# Editing an antibody Fv against a DUF2283 domain-containing protein

The target, a DUF2283 domain-containing protein: MSTFTLEPELGVAYFKFSESKIDRTVELNPDLNIDLDADGKPVGIEFLRSSPTVPFDRLRDEFAFKLSELDLIRRVLPTI

The starting antibody Fv: VH: EVQLVESGGGLVKPGGSLKLSCAASGFSVYSSVMSWVRQTPEKRLEWVAMIAANIDKTYYPDSVKGRFTISRDNAKNTLYLQMSSLRSEDTAMYYCARYRLGIGLDYWGQGTLVTVSA VL: DIQMTQSPASQSASLGESVTITCLASQTVGDRLAWYQQKPGKSPQLLIYAANKLYDGVPSRFSGSGSGTKFSFKISSLQAEDFVSYYCQQYGSIYLTFGGGTKLEIK

Backbone model:
């Protein structure tokens, strides 16, 4: 089940795509952390500021984000 | 890979000041929510400061508000805690820790001891 | 501020037994509840996050449950290294608070 959590007082938000255990975290850029499971699939994405720079092509190509997951990210971006 | 190393603790008289440092490696302090947590001689854990990711917004409990200031230096990848008007009840082991939304405090340093005594 | 009441303050148990530690929050924290282990002379280490999720590298004999205001932490089949201190901590608010701690002692 996908969930979105926003904590504006700390400048962070989190989109969770999976209930899988986080195996590792990739600091993609200063605006984003990617949490991955043991199979290298996305568990969630942490947004580290408002109006973050989101490299959608890299998310798809380097981190195996599905189109549905990318669409969900696009839907929440205006609220960050 | 992630490492936090506190320093700057010591003995100080009541009313004195002290600045603690936390050198970080394996992640960016500026792009992270960072905090300071202390442990009293009675072994109680108490959060004392938080700084937001990518902005200089800070938060404190009433017990230290106005006396403690959390800050960071991006060039040195280092977190600081400036303490002033120190009291005997501020005697504690001071830890820096990283906060992750949805997880809590996932990495802690080894601590630096502050003793406030006449 | 959200107050955390942790019980018991100390607990004696034998190897191979199970123990349960409880934390009560003064107001709801959702599932934003963590459990930490602290060995003598060391900093706290995260064991459980989001009330019931094991942190990386944590053995499956540790478990957590609860939501809202009441949370439990259980160690099944106690090992010698488990006789140390444990703390709960809420992060449902940015003003973080900890339980008073539980010292687990070998009987």
């Amino acid at each position: 089940m996908s969930t979105f959590t926003l904590e504006p007082e700390l400048g962070v938000a989190y989109f969770k795509f999976s209930e899988s255990k986080i195996d590792r975290t990739v600091e993609l850029n200063p605006d984003l952390n990617i949490d991955l499971d043991a199979d290298g699939k996305p568990v969630g994405i942490e947004f580290l500021r408002s109006s973050p720079t989101v490299p959608f092509d890299r998310l798809r190509d380097e981190f195996a984000f599905k189109l549905s997951e990318l669409d969900l990210i696009r839907r929440v971006l205006p609220t960050i | 890979e992630v490492q936090l190393v506190e320093s700057g603790g010591g003995l100080v008289k009541p009313g004195g000041s002290l600045k603690l440092s936390c050198a970080a490696s394996g992640f960016s302090v500026y792009s992270s929510v960072m905090s300071w947590v202390r442990q009293t001689p009675e072994k109680r854990l108490e959060w004392v400061a938080m700084i937001a990711a990518n902005i200089d917004k800070t938060y404190y409990p009433d017990s230290v508000k106005g006396r403690f200031t959390i800050s960071r230096d991006n060039a040195k990848n280092t977190l600081y805690l400036q303490m002033s008007s120190l009291r005997s009840e501020d005697t504690a082991m001071y830890y820096c820790a990283r906060y992750r939304l949805g997880i809590g405090l996932d990495y802690w340093g080894q601590g630096t001891l502050v003793t406030v005594s006449a | 501020d959200i107050q955390m009441t942790q019980s018991p303050a100390s607990q004696s148990a034998s190897l191979g037994e199970s123990v349960t530690i409880t934390c009560l929050a003064s107001q709801t924290v959702g599932d934003r509840l963590a459990w930490y282990q602290q060995k003598p002379g060391k900093s706290p280490q995260l064991l459980i996050y989001a009330a019931n999720k094991l942190y990386d590298g944590v053995p499956s004999r540790f478990s957590g449950s609860g939501s809202g205001t009441k949370f439990s932490f259980k160690i099944s089949s106690l090992q010698a290294e488990d006789f140390v201190s444990y703390y709960c901590q809420q992060y449902g608010s940015i003003y973080l608070t900890f339980g008073g701690g539980t010292k687990l002692e070998i009987k």

Binder residues are marked HC (heavy chain) or LC (light chain), and unmarked residues belong to the target. Numbering runs sequentially along each chain, not by an antibody scheme.

The site spans strands and loops. It mixes hydrophobic residues (Leu10, Val12, Tyr14, Ile22, Leu48) with many acids (Glu7, Glu9, Glu19, Asp23, Glu27, Asp35, Glu46) and a few bases (Lys16, Lys21, Arg49).

Every structure and outcome here is computed, not measured in an experiment. Each mutant is made from and compared with the template, the best design so far.

## Mutant 1

Problem: HC Asn54 hydrogen-bonds to the Pro30 and Leu48 backbones and rests against Arg49. HC Arg100 forms salt bridges with Asp35 and Glu46. Does HC p.Asn54Ser + HC p.Arg100Lys help or hurt predicted binding?

Solution: It hurts, and the starting design remains the template. No reliable bound arrangement emerges. Serine may be too short, or lysine may bridge the acids less well than arginine.

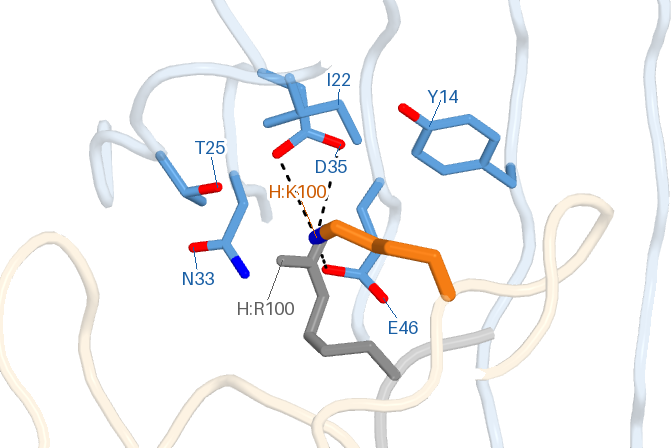
HC p.Arg100Lys near Asp35 and Glu46, with the old side chain gray, the new one orange and target residues blue. Dashes in these pictures mark polar contacts in a single prediction; the text follows the consensus of the predictions, so the two can differ.

## Mutant 2

Problem: HC Ser28 grazes Glu27, and LC Asp56 lies near the similarly charged Asp23. What's the predicted binding outcome of HC p.Ser28Thr + LC p.Asp56Glu?

Solution: An improvement, and both edits enter the template. HC Thr28 still grazes Glu27, while LC Glu56 brushes Ile22 and Asp23. Repulsion may ease, but such faint contacts explain little.

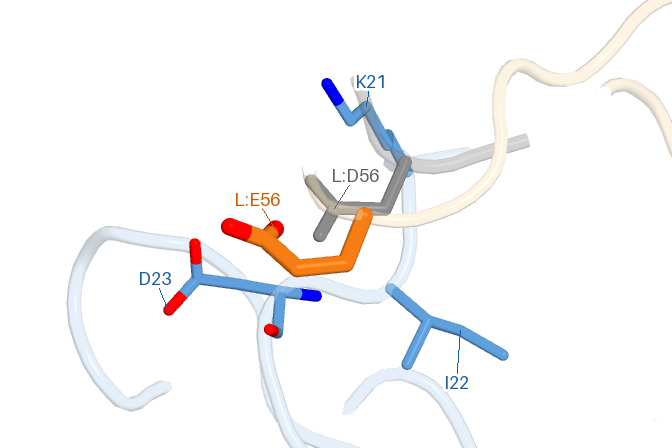
LC p.Asp56Glu beside Lys21, Ile22 and Asp23.

## Mutant 3

Problem: HC Ile55 skims Pro8 and Gly11, and LC Ile94 lies against Glu7 and Leu10. Does HC p.Ile55Leu + LC p.Ile94Phe improve modelled binding?

Solution: Yes, and both edits are kept. HC Leu55 makes the same light contacts, LC Phe94 additionally reaches Glu9, and HC Thr28 gains a hydrogen bond to Glu27. The broad ring in CDR-L3 may cover this target loop better, though its effect is not isolated.

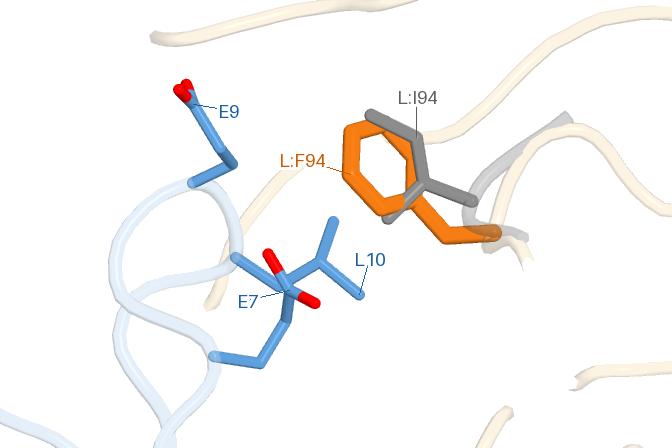
LC p.Ile94Phe with Glu7, Glu9 and Leu10.

## Mutant 4

Problem: HC Tyr99 contacts Leu10, LC Arg32 hydrogen-bonds to Thr5, and framework residue LC Tyr49 leans on Ile22 and hydrogen-bonds to its backbone. How does HC p.Tyr99Val + LC p.Arg32Ser + LC p.Tyr49Phe alter predicted recognition of the target?

Solution: Recognition worsens greatly, so the template stands. The binder cannot be placed with confidence. Shrinking two side chains and removing a hydroxyl from another probably costs both packing and hydrogen bonds.

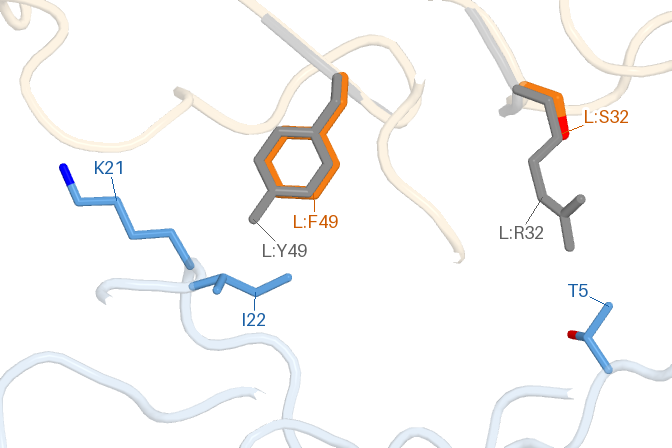
LC p.Tyr49Phe + LC p.Arg32Ser overlaid on the template's pose, with Thr5, Lys21 and Ile22.

## Mutant 5

Problem: HC Val33 touches Leu10 and Val12. HC Leu101 nestles among Thr5, Glu7, Val12, Ala13 and Tyr14, and LC Tyr49 holds Ile22. What's the effect of HC p.Val33Ile + HC p.Leu101Gly + LC p.Tyr49Asp on computed binding?

Solution: Strongly negative, and nothing is kept. The complex is too uncertain to read. Losing the leucine and the aromatic ring plausibly strips away hydrophobic packing.

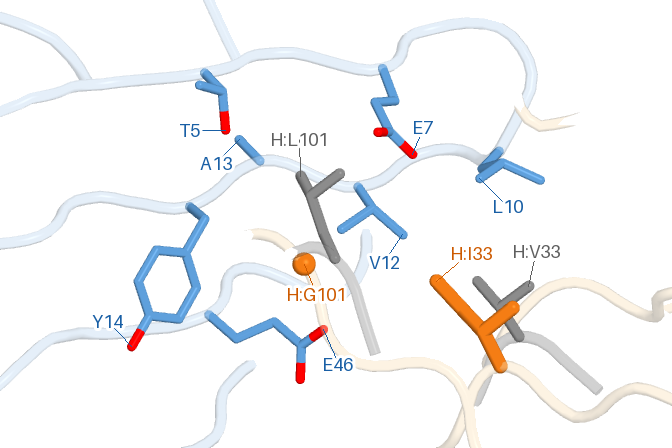
HC p.Leu101Gly + HC p.Val33Ile near Thr5, Leu10, Val12 and Tyr14.

## Mutant 6

Problem: HC Gly26 only just meets Glu27, while LC Tyr49 engages Ile22 and its backbone. Is HC p.Gly26Leu + LC p.Tyr49Ile predicted to help or hurt?

Solution: It hurts, leaving the template unchanged. HC Leu26 stays peripheral, and LC Ile49 makes no lasting contact. HC Ile103 also loses Ile22, and LC Lys53 loses its hydrogen bond to the Glu19 backbone, suggesting that the tyrosine steadies this whole loop.

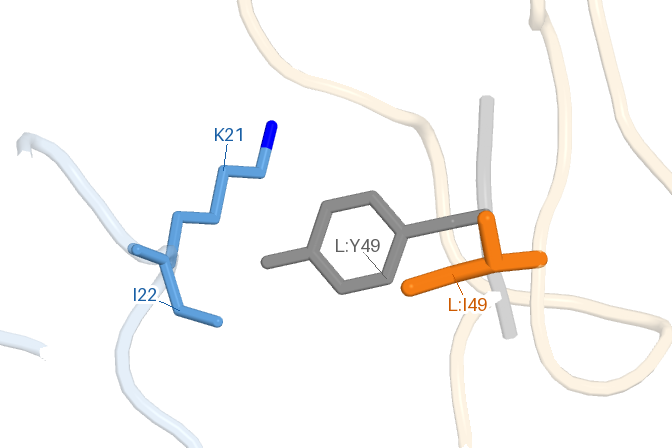
LC p.Tyr49Ile with Lys21 and Ile22.

## Mutant 7

Problem: LC Gly30 has no stable contact, LC Lys53 forms a salt bridge and hydrogen bond with Glu19, and LC Phe94 covers Glu7, Glu9 and Leu10. What's the modelled binding outcome of LC p.Gly30Asp + LC p.Lys53Leu + LC p.Phe94Val?

Solution: A large reduction, and the edits are dropped. Without a dependable structure, the lost ring, the lost charge pair and the added acid all remain possible causes.

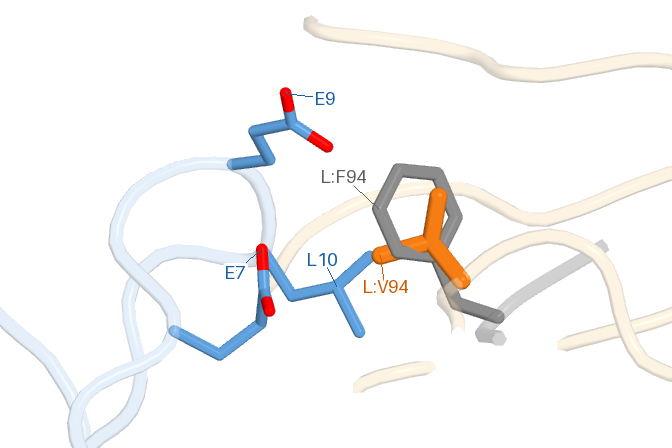
LC p.Phe94Val near Glu7, Glu9 and Leu10.

## Mutant 8

Problem: HC Gly102, in CDR-H3, makes no consistent contact. Does HC p.Gly102Ser improve predicted binding to the target?

Solution: Yes, greatly, and this becomes the template. HC Ser102 settles against Tyr14, although HC Thr28 loses its Glu27 hydrogen bond and HC Ser31 loosens from Pro30. The single edit earns the credit: serine may fill a small gap and restrain a loop that glycine leaves flexible.

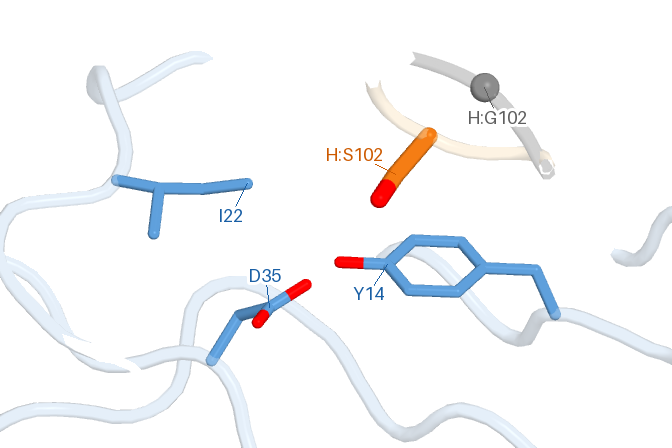
HC p.Gly102Ser with Tyr14, Ile22 and Asp35.

## Mutant 9

Problem: LC Phe94 spans Glu7, Glu9 and Leu10. How does LC p.Phe94Val alone alter modelled recognition?

Solution: Recognition worsens, so phenylalanine stays. LC Val94 reaches Glu7 and Leu10 but not Glu9. HC Tyr59 loses a hydrogen bond to Glu9, while HC Leu101 gains contact with Thr5. Valine seems too small to cover the loop.

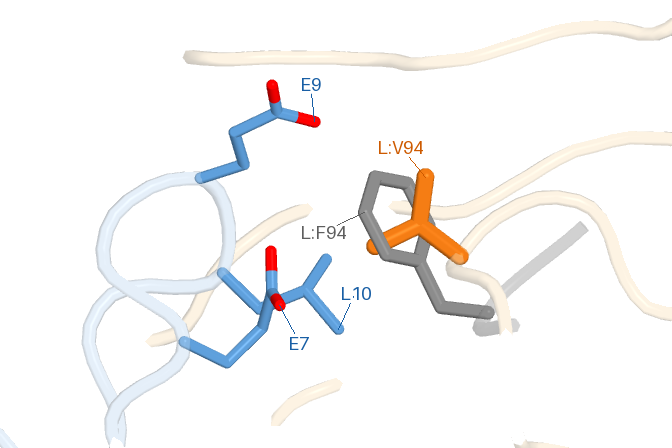
LC p.Phe94Val beside Glu7, Glu9 and Leu10.

## Mutant 10

Problem: HC Val33 meets Leu10 and Val12, while HC Arg100 hydrogen-bonds to Thr25 and pairs with Asp35 and Glu46. What's the predicted effect of HC p.Val33Glu + HC p.Arg100Ser on binding?

Solution: Strongly negative, and the template holds. No trustworthy complex results. Placing a charge against hydrophobic residues and depriving the acids of their partner could each be costly.

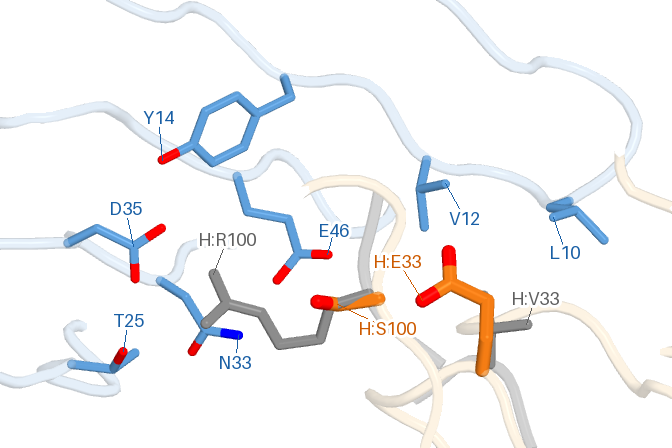
HC p.Val33Glu + HC p.Arg100Ser overlaid on the template's pose, with Leu10, Val12, Asp35 and Glu46.

## Mutant 11

Problem: HC Asn54 hydrogen-bonds to the Leu48 backbone and touches Arg49. Neither HC Val29 nor LC Tyr55 has a regular target partner. Does HC p.Val29Phe + HC p.Asn54Tyr + LC p.Tyr55Ala help or hurt computed binding?

Solution: It helps, and all three carry forward. HC Tyr54 lies against Leu48 and Arg49 and hydrogen-bonds to the Pro30 backbone. HC Phe29 stays unengaged, and LC Ala55 brushes Lys21.

Elsewhere, HC Thr28 gains hydrogen bonds to Glu27 and HC Leu55 reaches Leu10. HC Val33 loses Val12, HC Leu101 loses Tyr14, and HC Ala53 loses its backbone bond to Leu10. The new tyrosine, offering both a ring and a hydroxyl, is a plausible but unproven source of the gain.

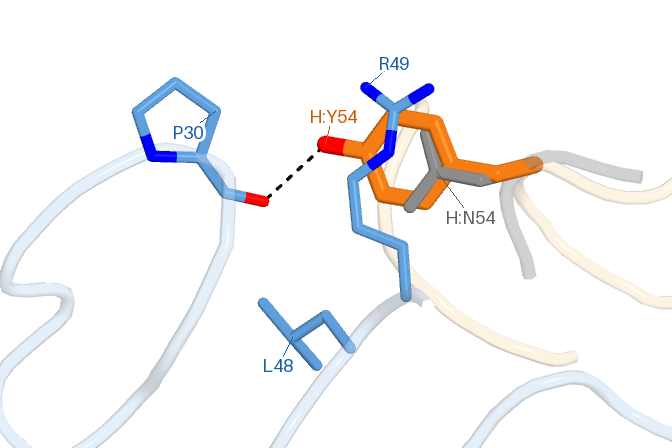
HC p.Asn54Tyr with Pro30, Leu48 and Arg49.

## Mutant 12

Problem: HC Thr28 hydrogen-bonds to Glu27, HC Ser31 skims Pro30 and Leu48, and LC Phe94 covers Glu7, Glu9 and Leu10. What's the expected binding outcome of HC p.Thr28Gly + HC p.Ser31Tyr + LC p.Phe94Glu?

Solution: A large reduction, so none is adopted. HC Gly28 keeps only its backbone bond to Glu27, and HC Tyr31 contacts Glu27, Asn29, Pro30 and Asn33. LC Glu94 lies along Glu7, Pro8 and Glu9, hydrogen-bonding to the Glu9 backbone. Repulsion from those glutamates may outweigh the new contacts.

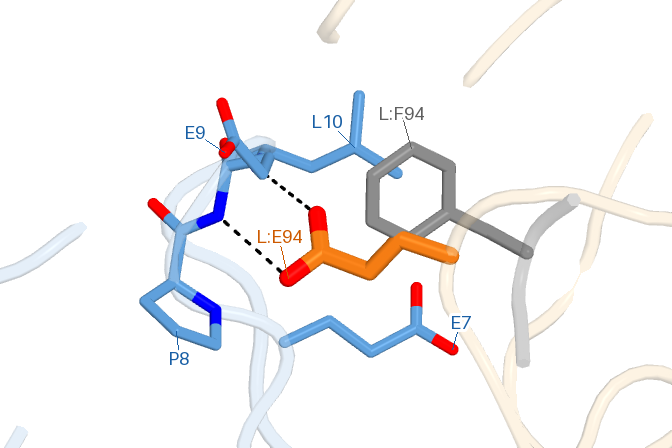
LC p.Phe94Glu with Glu7, Pro8, Glu9 and Leu10.

## Mutant 13

Problem: HC Leu55 rests on Leu10 and Gly11, and LC Glu56 sits near the acidic Asp23. Does HC p.Leu55Arg + LC p.Glu56Ala improve predicted binding?

Solution: No, it makes it worse, and the template stays. LC Ala56 grazes Ile22 and Asp23, and HC Arg55 finds no stable partner. HC Tyr54 loses its contacts, though HC Tyr30 gains Pro30. Arginine may unsettle CDR-H2 packing enough to outweigh any relief of repulsion.

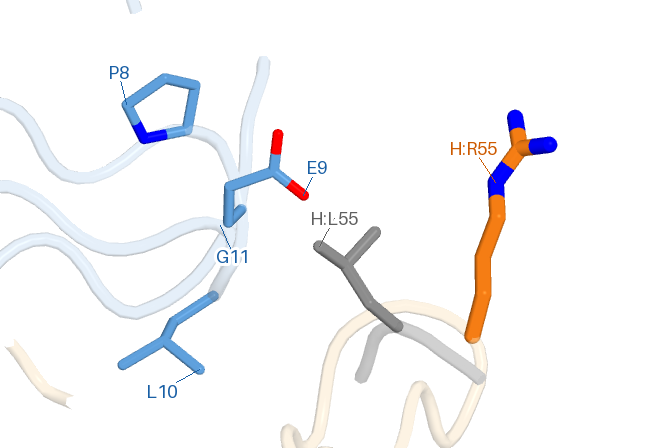
HC p.Leu55Arg near Pro8, Glu9, Leu10 and Gly11.

## Mutant 14

Problem: HC Val33 touches Leu10. LC Lys53 runs along Glu19, Ser20 and Lys21, with a salt bridge and hydrogen bond to Glu19. How does HC p.Val33Ile + LC p.Lys53Ser alter computed recognition?

Solution: Recognition is essentially unchanged, and the template is retained. HC Ile33 reaches both Leu10 and Val12, while LC Ser53 hardly meets Glu19. Either the lysine matters less than its contacts suggest, or the added packing offsets its loss.

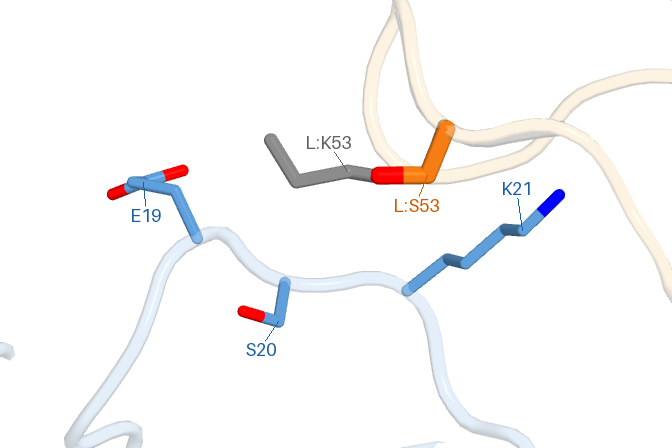
LC p.Lys53Ser beside Glu19, Ser20 and Lys21.

## Mutant 15

Problem: HC Ser31 brushes Pro30 and Leu48, LC Asp31 forms a salt bridge with Lys16, and LC Leu54 grazes Lys21. What's the effect of HC p.Ser31Glu + LC p.Asp31Tyr + LC p.Leu54Ser on modelled binding?

Solution: Strongly negative, and the edits are discarded. HC Glu31 touches Leu48 but approaches Glu27, which loses its bond to the HC Thr28 backbone. LC Tyr31 merely rests against Lys16, and LC Ser54 still grazes Lys21. New repulsion and a lost salt bridge are the likely costs.

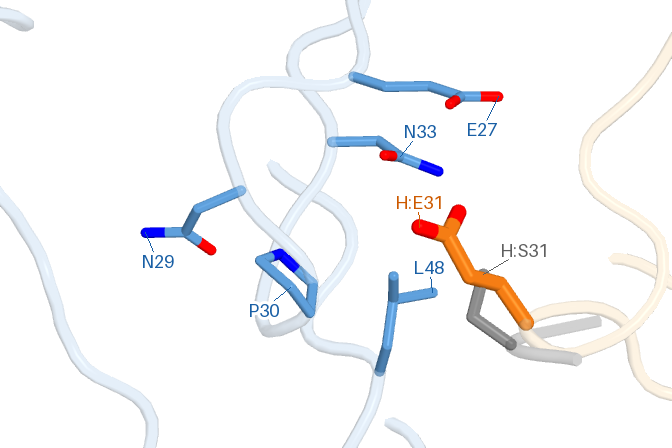
HC p.Ser31Glu with Glu27, Pro30 and Leu48.

## Mutant 16

Problem: HC Lys57 skims Glu9, HC Leu101 contacts Thr5, Glu7, Val12 and Ala13, and LC Tyr49 holds Ile22. Does HC p.Lys57Met + HC p.Leu101Asn + LC p.Tyr49Val help or hurt predicted binding?

Solution: It hurts badly, so the template stands. HC Met57 still skims Glu9. HC Asn101 hydrogen-bonds to Glu7 and, through its backbone, Glu46, and touches Tyr14. LC Val49 and HC Ile103 both lose Ile22. New polar contacts, including a salt bridge from HC Arg98 to Glu27, apparently cannot replace the hydrophobic packing.

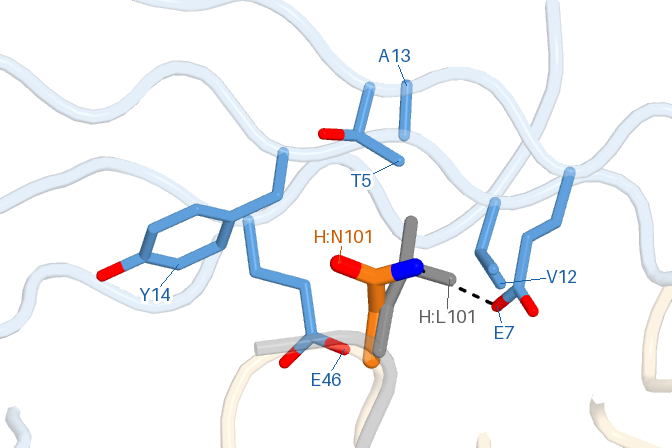
HC p.Leu101Asn among Glu7, Val12, Tyr14 and Glu46.

## Mutant 17

Problem: LC Tyr49 engages Ile22 and its backbone, and LC Leu54 lightly touches Lys21. What's the computed binding outcome of LC p.Tyr49Ile + LC p.Leu54Ala?

Solution: A large reduction, and neither edit is kept. LC Ile49 has no lasting contact, while LC Ala54 still brushes Lys21. HC Tyr30 and HC Ser31 gain contacts with Pro30, but HC Thr28 and HC Tyr54 lose hydrogen bonds and HC Leu55 leaves Gly11. Removing the tyrosine may let the whole interface shift.

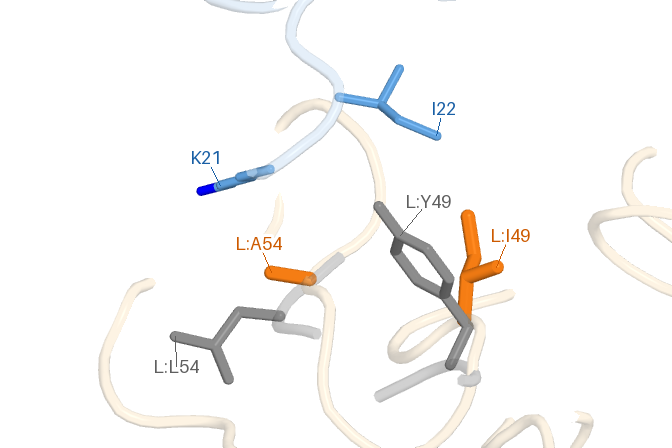
LC p.Tyr49Ile + LC p.Leu54Ala with Lys21 and Ile22.

## What this target wants from a binder

The best design overall is mutant 11, predicted to bind far better than the start: VH: EVQLVESGGGLVKPGGSLKLSCAASGFTFYSSVMSWVRQTPEKRLEWVAMIAAYLDKTYYPDSVKGRFTISRDNAKNTLYLQMSSLRSEDTAMYYCARYRLSIGLDYWGQGTLVTVSA VL: DIQMTQSPASQSASLGESVTITCLASQTVGDRLAWYQQKPGKSPQLLIYAANKLAEGVPSRFSGSGSGTKFSFKISSLQAEDFVSYYCQQYGSFYLTFGGGTKLEIK

It carries HC p.Ser28Thr + HC p.Val29Phe + HC p.Asn54Tyr + HC p.Ile55Leu + HC p.Gly102Ser + LC p.Tyr55Ala + LC p.Asp56Glu + LC p.Ile94Phe.

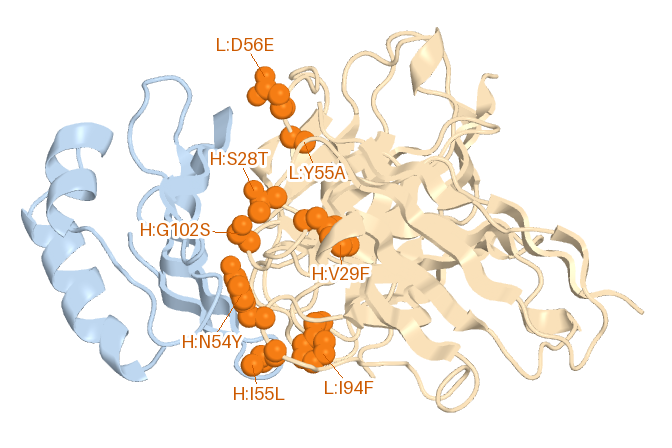
The final complex, with the target pale blue, the binder pale orange and side chains that differ from the start as orange spheres.

The predictions most directly favor serine over glycine at HC 102, against Tyr14, and phenylalanine over valine at LC 94, across Glu7, Glu9 and Leu10. Both preferences rest on single edits.

From combined edits, they also favor hydrophobic side chains around Leu10 and Val12 (HC Val33, HC Leu55, HC Tyr99 and HC Leu101) and tyrosines that both pack and hydrogen-bond at LC 49 and HC 54. The preferred polar partners are HC Arg100 for Asp35 and Glu46, LC Asp31 for Lys16, and HC Thr28 for Glu27. LC Lys53 appears more negotiable.

The predictions disfavor acids facing Glu7, Glu9 or Glu27, charges against Leu10, and small or polar replacements for HC Leu101. Every mutant that replaces LC Tyr49 fares worse, though always alongside other edits, so they favor leaving this framework residue in place.